User: The target is an SCP2 sterol-binding domain-containing protein from an Anaerolineae bacterium.

Target sequence: MSTEKRVRRIFEKLPETFVPENAQGVKATIQFHLTGDGSGDWLVSIADGRVLVEERQIDKADLTLTLSAADYAAITSGESSAMILYALGRIKADGNLSLVMKFREMFDPSRVDQ

Starting minibinder sequence: DEDDRRLKFLEEGFIEFLRKNPGEPEEGEEKYIIKSKEEFEKFMKALAKLAGISPKEAEEYFSKFLKENPDIVVEFED

Predicted structure:
């Protein structure tokens, strides 16, 4: 499966991992800017206990995460740790960093069939 | 609530880092060997930044985490 196809599947499945109970009062936009092979721009919008995922770029998201598509796929598969890659400088995070903790709480990968 | 969220986030980060630094397993213990103090300090700075605390505070949380989990044994190789 190509990296582009893996990334597309990850974002298509992301709403299925959403935990509305942990998103109460959250109104936020999180922009993923993926680079390299399988590159693309994916916007995750959270409001009113709902999530919307779009292949889209906006100028001023509340949080922008920049990383390679390959690294993102490795994170979602469990092969890599997002926090370790961030510490190594492989993930650039711009904006409201408190959304990183909230993102991890609002999306539970175990809620989807593997 | 927010303090609980931060603590959970920090502890998850500690575990993720330790699991990338496995040591020889011993009966009743989870042993980890940190091969690079520089890598650990860099990770702790990153974790602290995401949690909205100082690196010193993050290290204090790590020390408390180890104290509360005596079955987790951490060694620095250098």
């Amino acid at each position: 499966m190509s990296t582009e196809k893996r990334v597309r599947r990850i974002f298509e499945k992301l709403p299925e991992t959403f935990v509305p109970e942990n998103a109460q009062g959250v109104k936020a936009t999180i922009q993923f800017h993926l680079t390299g092979d399988g590159s693309g721009d994916w916007l995750v919008s959270i409001a009113d206990g709902r999530v919307l995922v779009e292949e889209r770029q906006i100028d001023k998201a509340d949080l922008t995460l920049t990383l390679s598509a390959a690294d993102y796929a490795a994170i979602t598969s469990g092969e890599s740790s997002a926090m370790i890659l961030y510490a190594l400088g492989r993930i650039k995070a711009d904006g409201n960093l408190s959304l990183v903790m909230k993102f991890r709480e609002m999306f539970d990968p175990s809620r989807v069939d593997q | 609530d927010e303090d609980d969220r931060r603590l959970k986030f920090l502890e998850e980060g500690f575990i993720e880092f330790l699991r990338k630094n496995p040591g020889e397993p011993e009966e009743g213990e989870e042993k980890y060997i940190i091969k690079s103090k520089e890598e650990f300090e860099k990770f702790m700075k990153a974790l602290a930044k995401l949690a909205g605390i100082s690196p010193k505070e993050a290290e204090e949380y790590f020390s408390k985490f180890l104290k509360e989990n005596p079955d987790i044994v951490v060694e620095f190789e250098d």

Expert: Every structure and binding effect described here is computed rather than measured.

User: The first trial is F9D. Does it make the binder stick better to the target?

Expert: No, predicted binding is far worse. F9, in the binder's first helix, rests against the target's M83, M101 and R104. With aspartate there, no reliable bound arrangement emerges, probably because a short, charged side chain cannot replace a ring on this largely greasy surface. The starting design remains the reference, the best so far.

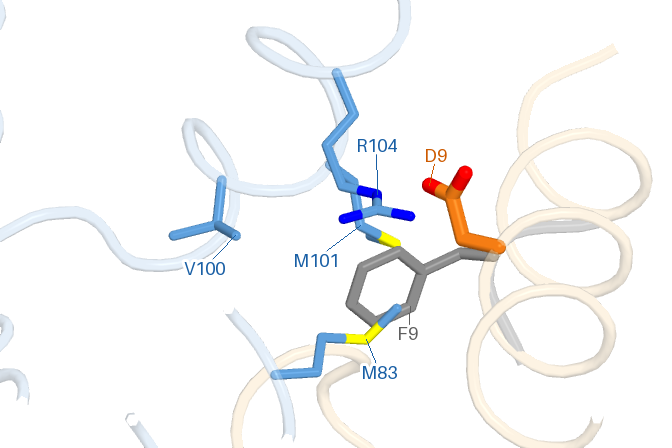
F9D laid onto the starting design's pose near the target's M83, V100, M101 and R104, with the old side chain gray, the new one orange and target residues blue. These views use one predicted model apiece and draw its polar contacts as dashes; a bond that most other predictions lack is treated as absent in the text.

User: Estimate whether E16L with F43Y improves, impairs or maintains binding.

Expert: It likely impairs it severely. In the first helix, E16 hydrogen-bonds to the target's S81 and forms a salt bridge with R104; leucine trades these for packing on S81, M83 and I84. In the second helix, tyrosine keeps F43's contacts with the target's M83 and I84 but loses A87. Lost polar bonds or a poorly accommodated hydroxyl could be responsible. Neither mutation is kept.

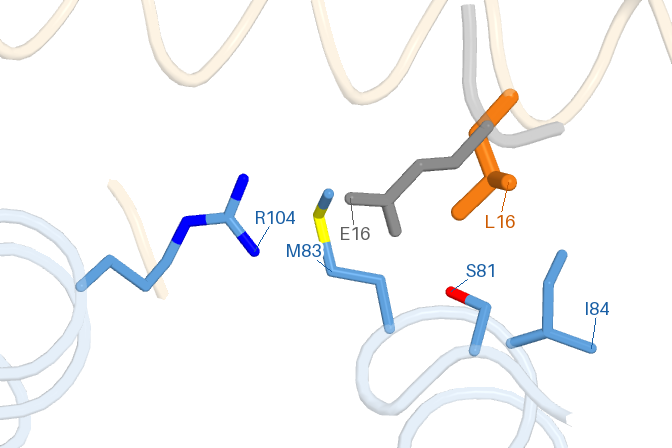
E16L beside the target's S81, M83, I84 and R104.

User: What consequence do D1S and K20D together have for binding?

Expert: Predicted binding becomes stronger. Position 1, at the binder's tip, makes no lasting target contact with either residue. In the first helix, D20 still packs on the target's I84 but gives up K20's hydrogen bond to the E79 backbone, while the binder's F9 additionally reaches V100. Removing a positive charge near the target's R104 might help, but neither mutation can be credited alone. Both enter the reference.

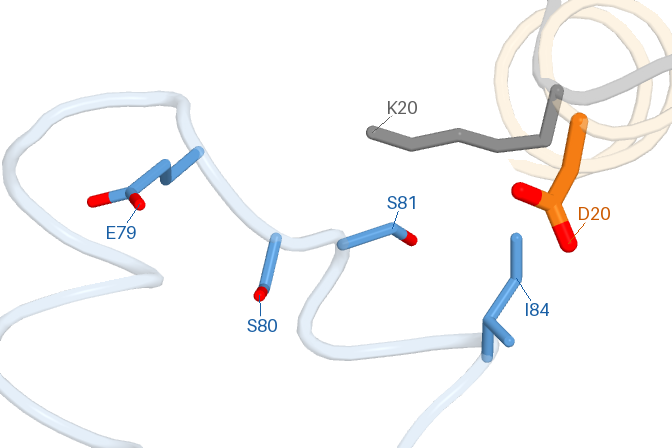
K20D beside the target's E79, S80, S81 and I84.

User: How would you characterise the impact of E16D on the bound state?

Expert: The modelled bound state is stabilised. Aspartate keeps the hydrogen bond and packing with the target's S81 and adds contact with I84, although the salt bridge to R104 disappears. The shorter, less flexible acid may fit more neatly against S81. E16D joins D1S and K20D in the reference.

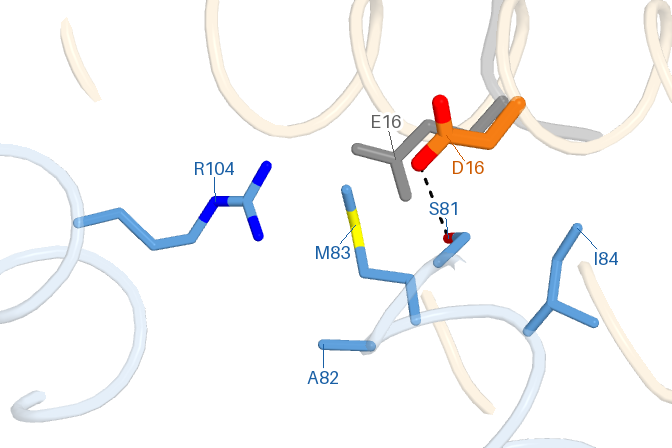
E16D among the target's S81, A82, M83, I84 and R104.

User: Up, down or flat: how does I15M with E60K affect binding?

Expert: Flat, by prediction. The binder's positions 15, in the first helix, and 60, in the third, have no lasting target contact before or after. Its D16 stops touching the target's I84 at no evident cost, so that contact alone may not explain the gain from E16D. The reference stands.

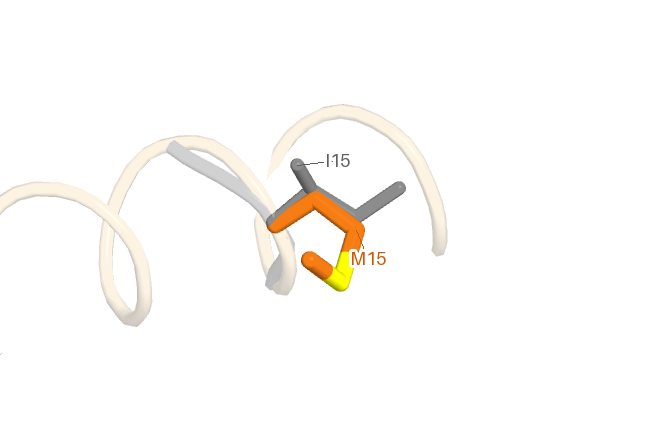
I15M, with no target residue close enough to draw.

User: Does D16N with L50F make the binder stick better?

Expert: No, computed binding is much worse. N16 still touches the target's S81 but loses the hydrogen bond and the I84 contact. In the second helix, L50 lies against the target's Y86 and V100, and phenylalanine extends this to M83, A93 and L97. The binder's K49 gains a hydrogen bond to Y86, while its F9 loses V100. The ring may crowd the interface, or the lost bond to S81 may matter more. Both mutations are dropped.

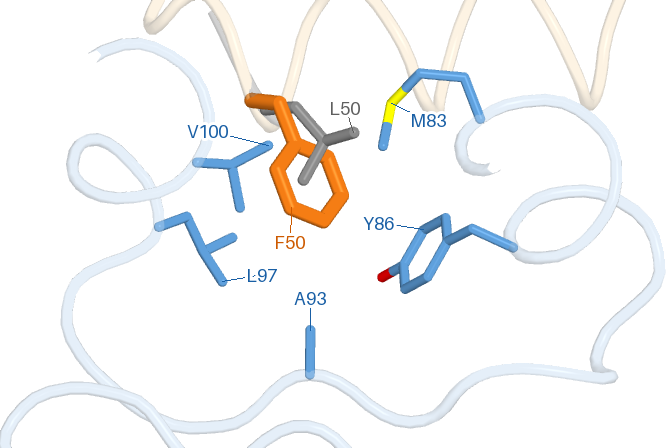
L50F among the target's M83, Y86, A93, L97 and V100.

User: Estimate whether F9Y with A46V improves, impairs or maintains binding.

Expert: It likely impairs it greatly. In the reference, F9 sits against the target's M83, V100, M101 and R104, and A46, in the second helix, against Y86 and A87. The variant has no dependable predicted complex. A hydroxyl among greasy side chains, or a branched residue where alanine fits closely, could each be to blame. The reference is unchanged.

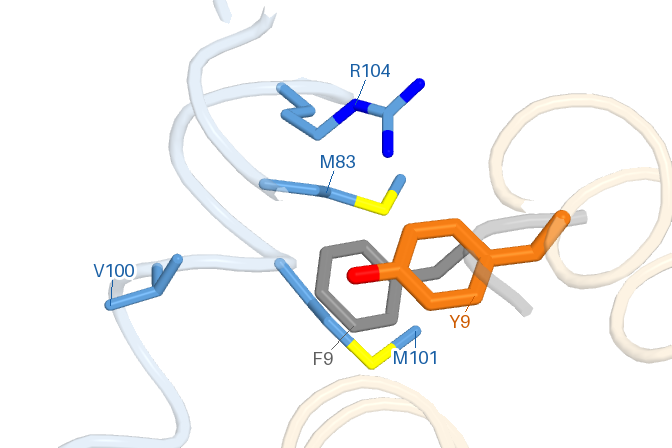
F9Y with the target's M83, V100, M101 and R104.

User: What consequence does E12Y with D16E have for binding?

Expert: Predicted binding becomes far weaker. E12, in the first helix, forms a salt bridge with the target's R104, which tyrosine replaces with packing on M83 and R104. E16 keeps the hydrogen bond to S81 but not the packing on S81 and I84. This reverses an earlier gain and leaves R104 without a salt bridge, so both mutations plausibly contribute. Neither is retained.

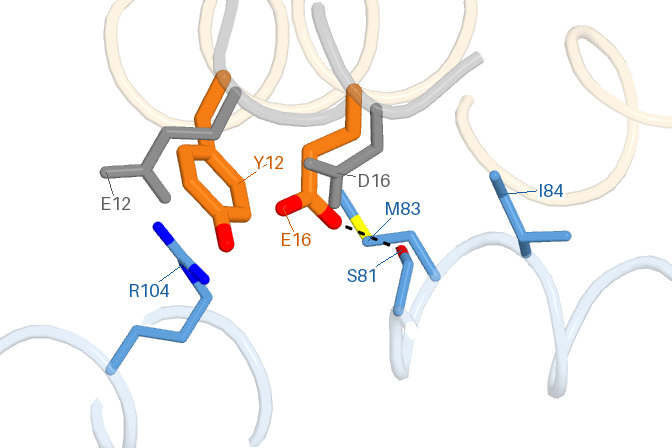
D16E and E12Y near the target's S81, M83, I84 and R104.

User: How would you characterise the impact of K64R on the bound state?

Expert: The modelled bound state is essentially unaltered. This third-helix position keeps its positive charge, and neither side chain holds a contact with the target. The reference keeps K64.

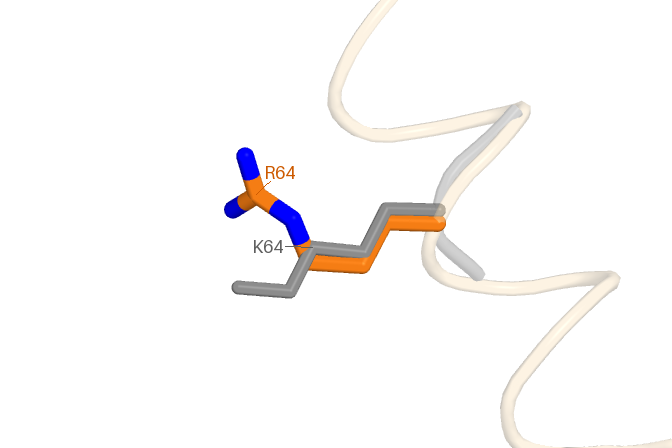
K64R, with no target residue within drawing range.

User: Up, down or flat: how does G13E affect binding?

Expert: Sharply down, in the prediction. G13, in the first helix, only grazes the target's M83. Glutamate packs on M83 and forms a salt bridge with R104, and the binder's F17 gains contact with I84, and its L50 with M83 and L97. However, the binder's D16 loses its hydrogen bond and packing with S81, and its F9 loses V100. Glycine apparently lets the helix lie close, and the added side chain seems to shift it. G13 stays.

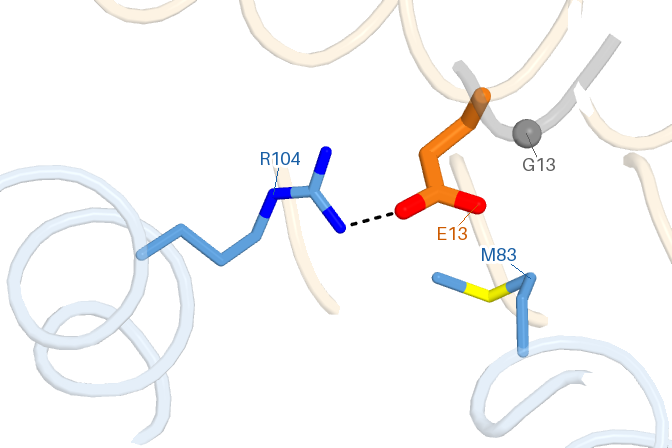
G13E beside the target's M83 and R104.

User: Does E11K with E77L make the binder stick better?

Expert: No, predicted binding stays roughly where it was. Position 11 is in the binder's first helix and 77 in its tail, and neither engages the target before or after. That probably explains why reversing one charge and removing another matters so little. Neither mutation is carried forward.

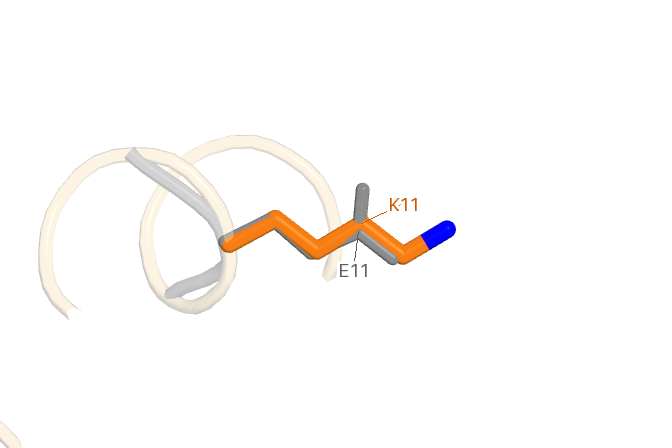
E11K, with no target residue near enough to show.

User: Estimate whether E60K with E77L improves, impairs or maintains binding.

Expert: It likely maintains it. Both binder positions again make no lasting contact, and the binder's D16 once more slips off the target's I84 without an apparent penalty. The reference holds.

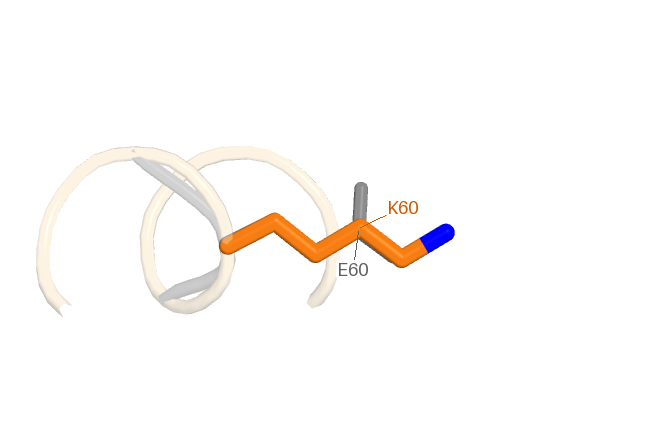
E60K, with no target residue close enough to draw.

User: What consequence does E60K with K64R have for binding?

Expert: Practically none is predicted. Together they make the third helix more positive, but neither the old nor the new side chains engage the target. Neither mutation is adopted.

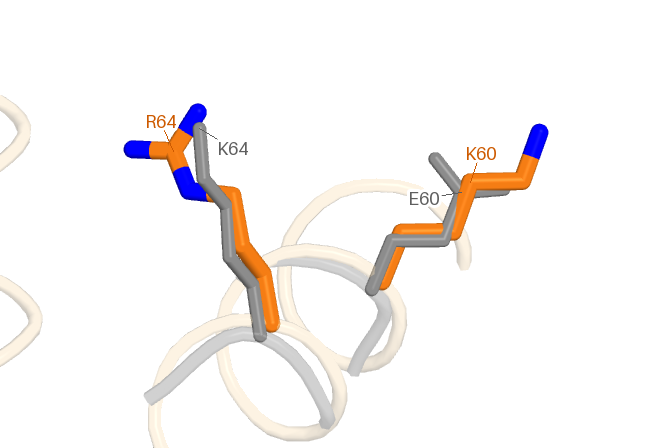
E60K and K64R, with no target residue in drawing range.

User: How would you characterise the impact of I15M alone on the bound state?

Expert: The computed bound state is about the same. Although it neighbours the binder's D16, position 15 has no persistent target contact as isoleucine or methionine. The reference keeps I15.

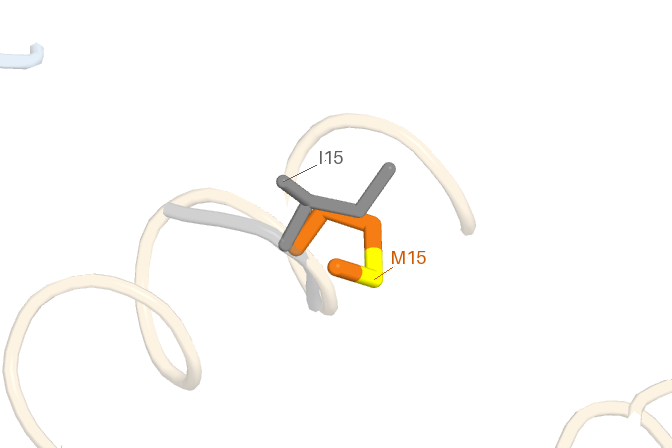
I15M, with no target residue near enough to show.

User: Up, down or flat: how does E12D with L50P affect binding?

Expert: Far down, as modelled. D12 preserves the salt bridge to the target's R104, and P50 still touches Y86 and V100, but the binder's F9 loses V100 and its D16 loses I84. The contacts at the mutated positions do not explain the drop. Proline lacks a backbone NH and may distort the second helix, though the shorter acid could also contribute. Both are discarded.

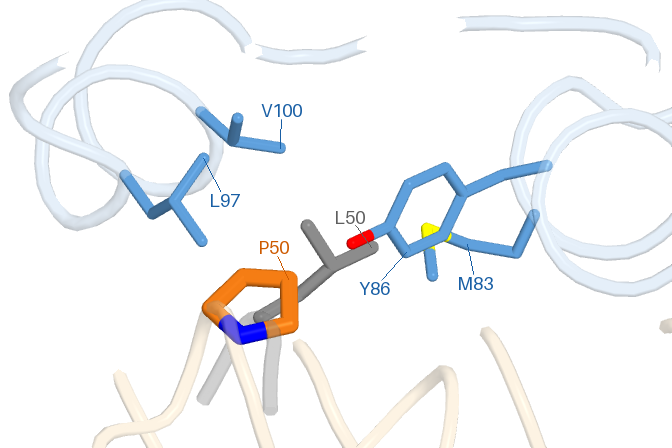
L50P near the target's M83, Y86, L97 and V100.

User: Does F43L with K49G make the binder stick better?

Expert: No, predicted binding is far worse. In the second helix, L43 keeps the target's I84 and A87 but no longer reaches M83, and glycine removes K49's packing on L97. Elsewhere, the binder's F17 gains I84 and its L50 gains M83, while F9 loses V100, and D16 and D20 lose I84. The smaller side chains probably leave the surface poorly filled, and glycine may also loosen the helix. The reference stays.

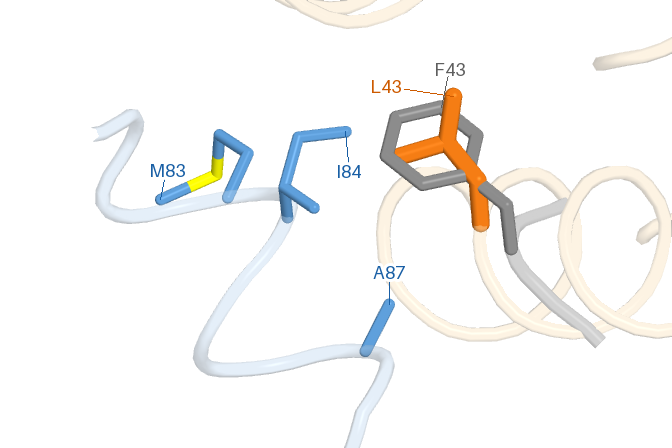
F43L beside the target's M83, I84 and A87.

User: Estimate whether A46L improves, impairs or maintains binding.

Expert: It likely impairs it drastically. A46 fits against the target's Y86 and A87, and with leucine no credible bound arrangement is found. This suggests room for only a small side chain, consistent with the earlier variant containing A46V. A46 is kept.

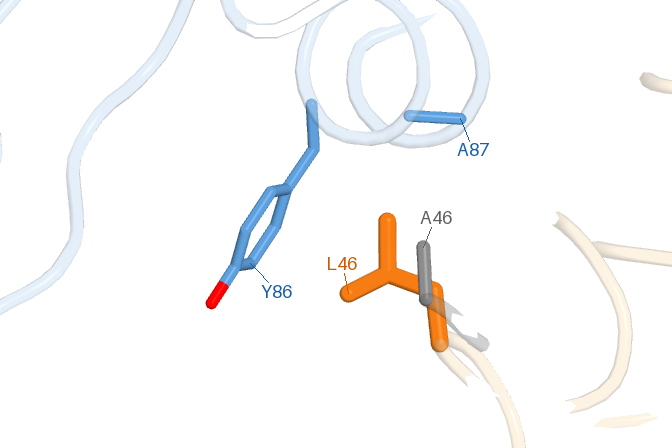
A46L with the target's Y86 and A87.

User: Which design is best overall, and what does this target want from a binder?

Expert: The best carries D1S, E16D and K20D. It is predicted to bind far better than the starting design, with a confidently modelled interface.

Final sequence: SEDDRRLKFLEEGFIDFLRDNPGEPEEGEEKYIIKSKEEFEKFMKALAKLAGISPKEAEEYFSKFLKENPDIVVEFED

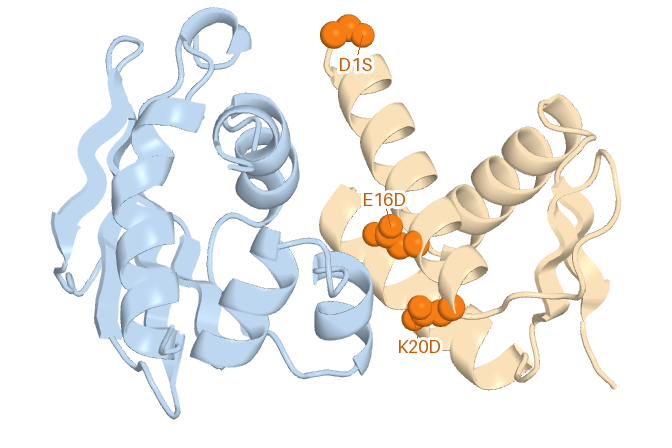
The final complex, with the target pale blue, the binder pale orange and side chains that differ from the start as orange spheres.

Expert: The predictions favor a closely fitted hydrophobic centre. The binder's F9 covers the target's M83, V100, M101 and R104, its F43 covers M83, I84 and A87, and its L50 meets Y86 and V100. The binder's L47 on M83 and K49 on L97 complete the patch. Positions 13 and 46 appear to need tiny residues, glycine and alanine.

Around that centre, the predictions favor aspartate over glutamate at binder position 16, hydrogen-bonded to the target's S81. The best design also has D20 against the target's I84, and salt bridges from the binder's E12 to R104 and its R5 to E105. R5 and L47 are never varied, and the preferences at 12, 20, 43, 49 and 50 rest on paired mutations, so these are less certain.

The clearest things to avoid are aspartate at binder position 9 and bulk at 13 or 46, even when it adds contacts. Proline or glycine substitutions in the second helix also look risky. The mutations tried at 11, 15, 60, 64 and 77, which make no lasting target contact, leave predicted binding about the same.